# Reshaping a nanobody against a Shimwellia cupin domain protein

We began with a nanobody that met its target, a cupin domain protein from Shimwellia, mainly through its CDR3 loop, with CDR1 alongside. Every structure and every effect on binding here came from computation, with no experiment behind it.

Target sequence: MKRPDYIKHWHVLEGPDNAGYPGSDEKFAISTPVARHVGLRRLGVSHIRLPPGRRTSYPYAQSSDELYIYVLEGYPQVWVNGSLHELSPGDSVGFVPGTGLCHTFLNNTAEDVRFLVVEEPPHPDNRTYFPLNPGYAATRHDRWIDHPPQFFGAHDGKPDQLKKPRR

Starting nanobody: QVQLVESGGGLVQAGDSLRLSCAASGRHFVVKQLGWFRQAPGKERERVASIDLGDEPKDYADSVKGRFTISRDNAKRTLYLQMNTLKPEDTAVYYCAALYSLFMFYWGQGTQVTVSS

Predicted complex (target, then binder):
């Protein structure tokens, strides 16, 4: 039975598994901009499905736009400045812009992870910092040069499936 | 379903012009950047031109500066690439790309541009 257009299930809206960065064949998450599908322009709300062995992005920080991520299903890790933190359904993470804390989310489990992502509309003055992907960062005009100093742990932000086969 | 659909490719002669279009299917995107990329046989996909929020700044690969112009129509949610003075070296599949949440690129299917001598 068809419901009103303002009531949608993420599964019906989900698009193809085709996200990635130029010059890389790495696969990432499947993002569905659920708020946009019902016509919202100011609230950025997305459903993200993260298959096993993937991460949500290259590790990054931003200067101006707020980001909030809520775990709906699964047991991901959040990577922050080289350290991993285990998450479970109901956990959430907010990234205050301007701090320089670089982040990504990893799925090292055998099952899908799902998130709700809430973010601001993009600000024109937002700047980005990609500490572990300098080749990609060099292609961008919005580099954040004067970010606060950061200290990194040893973890490289890659899920186990992407690492070389050695210990 | 959210898709990017390219059109306007084809076979042309050196010196000709083409205009590529990229339409977003579905309602409203939150996009951080839009761009055109191209991939010639046996080569890596390369950025051709990009445009951030609003109409500025625009950025171009050195090989196309002065010949190609990127623009967009926000009301129609359409990105354009005007390609003038085409050369055989411009032969490639041209892809529309959008930078969405979490700084991820989402790609169209591509449109073939072939420039004969």
């Amino acid at each position: 039975m068809k419901r009103p257009d303002y009531i949608k299930h993420w599964h019906v809206l989900e698009g193809p598994d085709n996200a990635g960065y130029p010059g890389s064949d790495e696969k990432f998450a499947i993002s569905t901009p659920v708020a946009r599908h019902v016509g919202l322009r100011r609230l950025g709300v997305s459903h993200i499905r993260l298959p096993p062995g993937r991460r949500t992005s290259y590790p990054y920080a931003q200067s101006s736009d707020e980001l909030y991520i809520y775990v709906l299903e699964g047991y991901p890790q959040v990577w922050v400045n080289g350290s991993l933190h285990e998450l479970s359904p109901g956990d959430s993470v907010g990234f205050v812009p301007g701090t320089g804390l670089c982040h990504t989310f990893l799925n090292n489990t055998a099952e899908d992870v799902r998130f709700l992502v809430v973010e601001e509309p993009p600000h024109p003055d937002n700047r980005t910092y990609f500490p572990l992907n300098p080749g990609y960062a060099a292609t961008r005009h919005d580099r954040w040069i004067d970010h606060p100093p950061q200290f990194f742990g040893a973890h490289d932000g890659k899920p186990d499936q992407l690492k070389k086969p050695r210990r | 379903q959210v898709q990017l659909v390219e059109s306007g490719g084809g076979l042309v002669q050196a010196g000709d012009s083409l205009r590529l279009s990229c339409a977003a299917s579905g309602r409203h995107f939150v996009v951080k950047q839009l761009g055109w990329f191209r991939q010639a046989p046996g080569k890596e996909r390369e950025r051709v031109a990009s445009i951030d929020l609003g109409d500025e700044p625009k950025d171009y690969a050195d090989s196309v500066k002065g010949r190609f112009t990127i623009s967009r129509d926000n009301a129609k949610r359409t990105l354009y690439l005007q390609m003038n003075t085409l050369k055989p070296e411009d032969t490639a599949v041209y892809y529309c790309a959008a930078l969405y949440s979490l700084f991820m690129f989402y790609w169209g299917q591509g449109t073939q541009v072939t420039v004969s001598s």

Numbering runs sequentially along each chain. The binder's Leu102 lay against target Ile48, Thr56 and Leu67, and its Phe103 against Tyr60, Gln62 and their neighbours. Binder residues 104 to 107 followed the target loop from Asn18 to Pro22, while CDR1 sat by target Arg36 and Pro122. Each mutant was made from the best design so far, the template, and compared with it.

## Ser101 to Leu

With Ser101 to Leu in CDR3, interaction with the target was predicted to be favoured. The serine had hydrogen-bonded to target Glu119; the leucine instead rested on the target's strand residues Ser46 and Ile48. Covering nonpolar surface was apparently worth more than that bond. This mutant became the template.

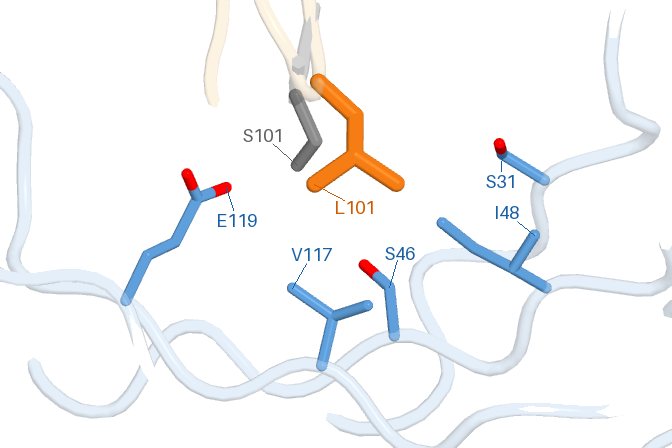
Ser101 to Leu near target Ser46, Ile48 and Glu119, with the old side chain gray, the new one orange and target residues blue. The close-ups each come from a single predicted structure, whose polar contacts are dashed; the discussion ignores those that don't recur across predictions.

## Leu99 to Val, Phe103 to Tyr, Met104 to Glu

This CDR3 mutant, with Val99, Tyr103 and Glu104, was predicted to be a far weaker binder than the template. It could not be placed reliably, so we had no new contacts to read. Met104 had lain against target Ala19, Tyr21 and Phe28, where burying a charge could be costly, but any of the replacements might have contributed.

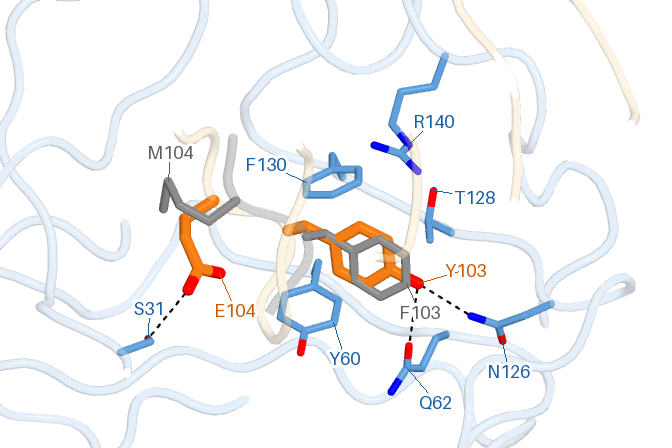
Phe103 to Tyr and Met104 to Glu, with target Tyr60, Gln62, Thr128 and Phe130.

## His28 to Leu

After His28 to Leu in CDR1, predicted recognition of the target was intact. The histidine had touched target Arg36 and Gly39. The leucine made no lasting contact, but the binder's Arg27 moved against Arg36, perhaps compensating. We kept the template.

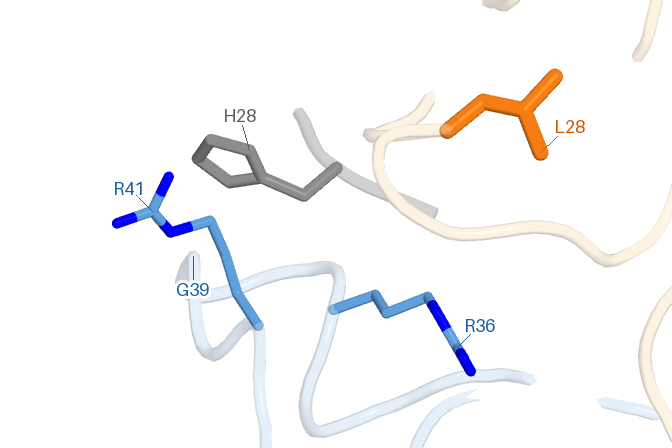
His28 to Leu beside target Arg36, Gly39 and Arg41.

## Gly26 to Gln, Leu99 to Phe, Phe103 to Tyr

The combination of Gln26, Phe99 and Tyr103 roughly matched the template in predicted binding. Gln26 gained a hydrogen bond to target His37, and Phe99 leaned on target Arg140, which the leucine had only grazed. Tyr103 kept most of the old ring's contacts and added hydrogen bonds to target Gln62 and Asn126.

These additions brought no net gain and were not kept. Still, tyrosine could be accommodated at 103, which shifted suspicion for the earlier loss towards Val99 or Glu104.

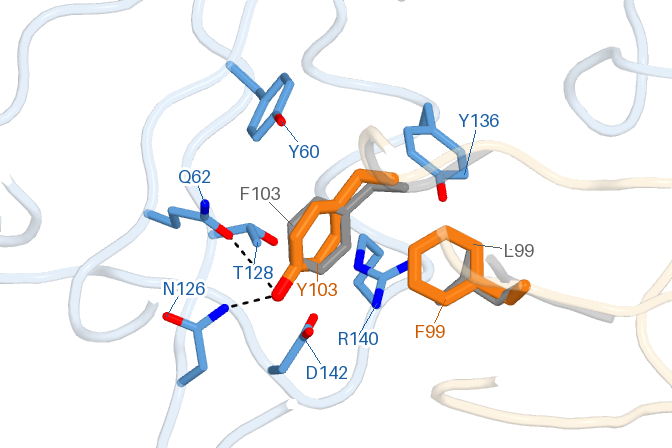
Phe103 to Tyr and Leu99 to Phe, with target Tyr60, Gln62, Asn126 and Arg140.

## Val30 to Tyr

Our model estimated that Val30 to Tyr in CDR1 left binding about the same. The valine had touched target Arg36 and Pro122, and the larger ring also reached Gly44 and Glu119 through Pro121. The contacts did not explain why this wider footprint brought no benefit. The template stood.

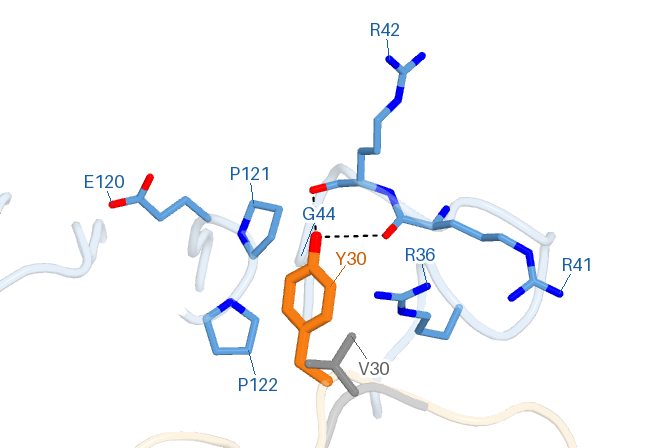
Val30 to Tyr among target Arg36, Gly44 and Glu120 through Pro122.

## Leu102 to Phe

The Leu102 to Phe mutant was expected to gain affinity. The phenylalanine kept target Ile48 and Thr56, left Leu67, and reached Ser57, Tyr60 and Ile69. Its backbone also took over a hydrogen bond to target Tyr21 from the binder's Phe103. The ring probably filled this largely hydrophobic site more fully, and we carried it forward.

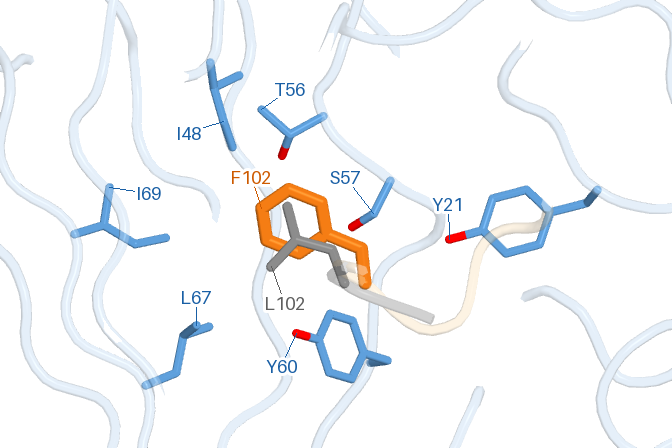
Leu102 to Phe, with target Ile48, Thr56, Tyr60, Leu67 and Ile69.

## Leu101 to Tyr, Phe103 to Leu, Tyr106 to Lys

With Tyr101, Leu103 and Lys106 together, interaction was predicted to be strongly disfavoured, and no dependable bound arrangement emerged. Leu101 had fitted against target Ile48 and Val117, Phe103 against Tyr60 and Phe130, and Tyr106 had hydrogen-bonded to Ser31. Crowding at 101 or losing either aromatic ring could have been responsible; we could not separate them.

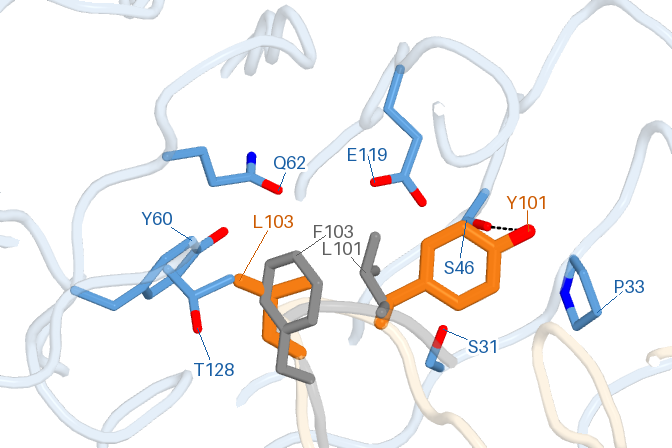
Phe103 to Leu and Leu101 to Tyr, with target Ser46, Tyr60, Gln62 and Glu119.

## Val30 to Tyr, alongside Phe102

On the template containing Phe102, Val30 to Tyr gave a weaker predicted binder. The valine had only brushed target Arg36, and the tyrosine lay against Arg36 and Glu119. Meanwhile, hydrogen bonds from binder Tyr106 to target Ser31 and from binder Trp107 to target Asn18 disappeared. Fitting the ring may have shifted the nanobody, so a previously neutral replacement now carried a cost.

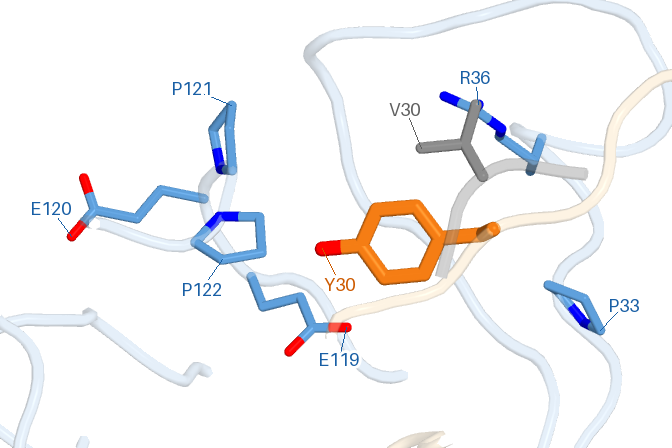
Val30 to Tyr near target Arg36, Glu119 and Pro122.

## Phe29 to Ser, Phe103 to His, Met104 to Val

In the mutant with Ser29, His103 and Val104, modelled recognition was better. His103 kept ring contacts with target Tyr60 and Thr128 while hydrogen-bonding to Gln62 and Arg140. Val104 covered the same target residues as the methionine, Ala19 through Tyr21 and Phe28. Ser29 skimmed the target around Arg41 and Pro122, where the phenylalanine had made no sustained contact.

A small polar ring plausibly suited the mixed surroundings of 103, although no single replacement could take the credit. All three entered the template.

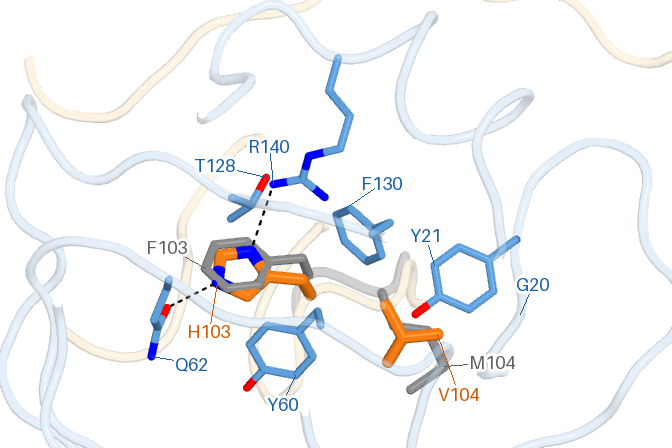
Phe103 to His and Met104 to Val, with target Tyr21, Tyr60, Gln62 and Arg140.

## Asp52 to Leu, Leu99 to Val, Phe102 to Ile

The set of Leu52, Val99 and Ile102 fell far below the template in predicted binding. In CDR2, Leu52 still touched target His141 but lost the aspartate's hydrogen bond to it. Val99 lost the leucine's faint contact with target Tyr136 and Arg140, and Ile102 kept target Ile48 and Thr56 but not Leu67. Each loss might have mattered, and Val99 had now appeared in two steep declines.

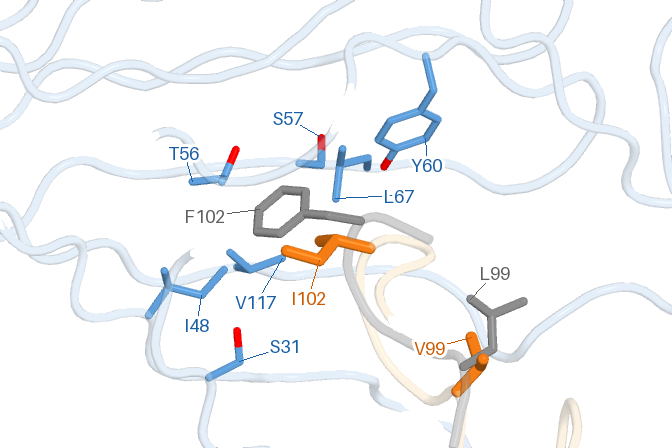
Phe102 to Ile and Leu99 to Val, with target Ile48, Thr56 and Leu67.

## Ser29 to Gly

Our model estimated that Ser29 to Gly made little difference to binding. The serine's glancing contacts around target Arg41 and Pro122 gave way to equally faint ones with Pro33 and Arg36. Its side chain seemed to contribute little in this setting, and the template kept it.

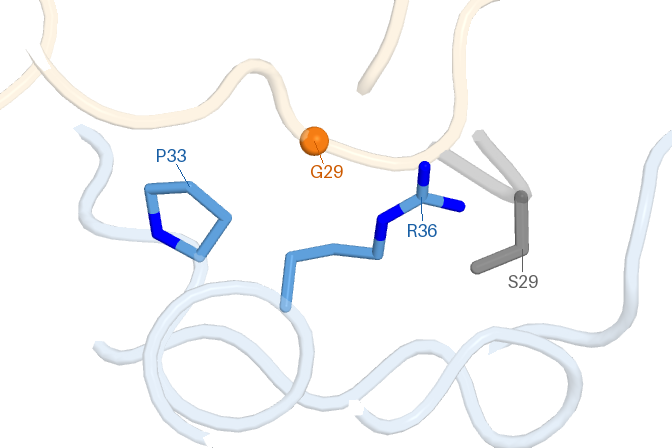
Ser29 to Gly near target Pro33 and Arg36, with the old binder laid onto the new pose.

## Val31 to Ile, Leu53 to Ile, Phe105 to Leu

The mutant with Ile31, Ile53 and Leu105 was expected to keep the template's affinity. Ile31, like the valine, only grazed target Pro122, while Ile53 retained Pro122 and added Pro124. Leu105 preserved the backbone hydrogen bond with target Gly20 and the contact with Pro22, but lost Tyr136. Small gains and losses may have cancelled, and none of these replacements was retained.

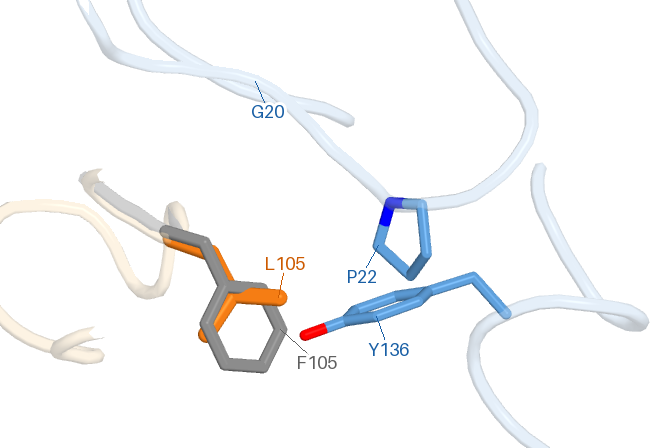
Phe105 to Leu, with target Gly20, Pro22 and Tyr136.

## His28 to Leu, Val30 to Tyr, Lys58 to Thr

With Leu28, Tyr30 and Thr58, interaction was predicted to be favoured. Where the valine had touched target Glu119, Tyr30 now spread over Gly44 and Glu119 through Pro122 and hydrogen-bonded to the backbone of Arg41 and Arg42. The binder's Ser29 also gained a hydrogen bond to Glu119. Leu28 met target Arg36 more lightly than the histidine had, and Thr58 just reached target His141.

Tyrosine at 30 had now been neutral, unfavourable and part of a gain. Its new neighbours may have let the hydroxyl find partners, though no mutant isolated that effect. This became the template.

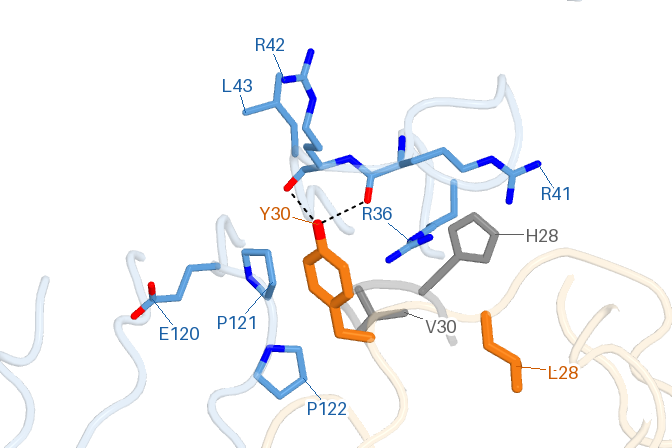
Val30 to Tyr and His28 to Leu, with target Arg36, Arg41, Arg42 and Pro122.

## Phe105 to Ile

The Phe105 to Ile mutant was a weaker predicted binder than the template. Isoleucine kept target Gly20 and Pro22 but lost Tyr136, and the binder's Ser29 lost its bond to target Glu119. Leucine had also given up Tyr136 without a net penalty, so that contact was probably not the whole story. Isoleucine's branching near the backbone may have fitted poorly, or leucine's companion replacements may have masked a cost.

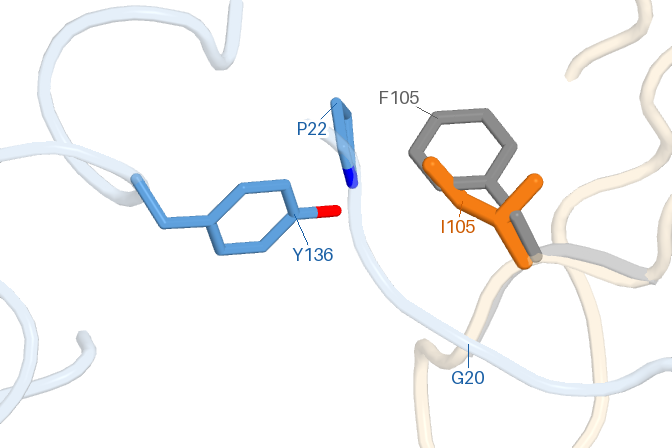
Phe105 to Ile, with target Gly20, Pro22 and Tyr136.

## Asp52 to Val

After Asp52 to Val, predicted recognition was poorer. Both side chains only brushed target His141, so local contacts explained little. Elsewhere, binder Gln1, Ser29 and Leu53 lost their contacts with target Leu13, Glu119 and Pro122, respectively, despite new backbone hydrogen bonds around CDR1. The aspartate may have helped position CDR2, which would also fit the decline seen with leucine there.

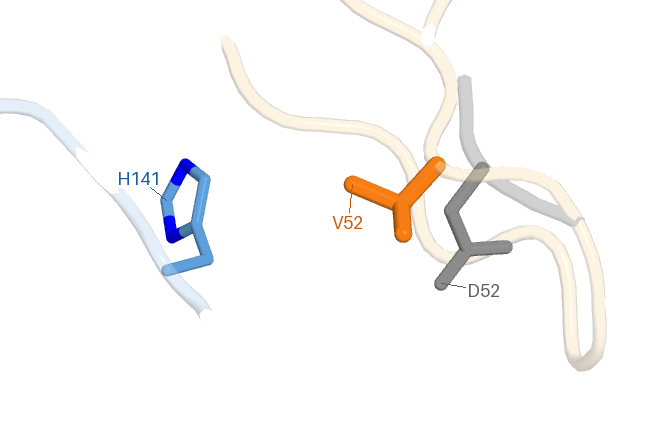
Asp52 to Val beside target His141.

## What the predictions favoured

The best design carried Leu28, Ser29, Tyr30, Thr58, Leu101, Phe102, His103 and Val104. Its interface was confidently modelled, and its predicted binding was far better than that of the start.

Final nanobody: QVQLVESGGGLVQAGDSLRLSCAASGRLSYVKQLGWFRQAPGKERERVASIDLGDEPTDYADSVKGRFTISRDNAKRTLYLQMNTLKPEDTAVYYCAALYLFHVFYWGQGTQVTVSS

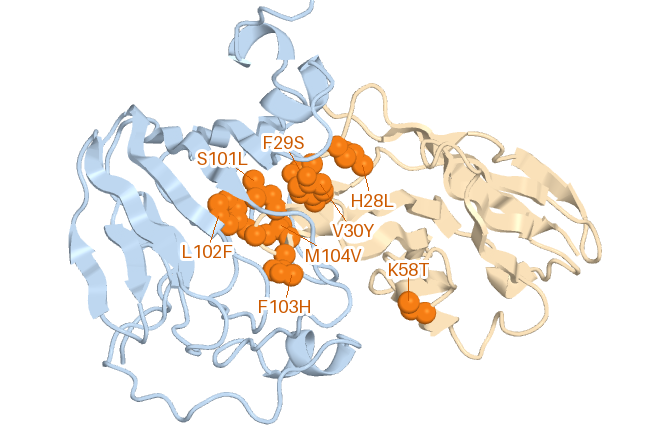
The final complex, with the target pale blue, the binder pale orange and side chains that differ from the start as orange spheres.

CDR3 carried the interface. The predictions favoured leucine at binder position 101 and phenylalanine at 102, both against the hydrophobic surface around target Ile48, and these had the clearest individual support. They also favoured a ring at 103, with histidine reaching target Gln62 and Arg140, and a nonpolar residue at 104. Binder Phe105, Tyr106 and Trp107 held the target loop from Asn18 to Pro22. In CDR1, Tyr30 belonged to a gain only in a setting where it hydrogen-bonded to the target backbone.

The predictions argued against valine at 52 and isoleucine at 105. Less certainly, since these came in combinations, they warned against valine at 99, a charge at 104, and removing the rings at 102, 103 or 106. Extra contacts alone did not ensure better predicted binding, so each replacement had to be judged in its own template.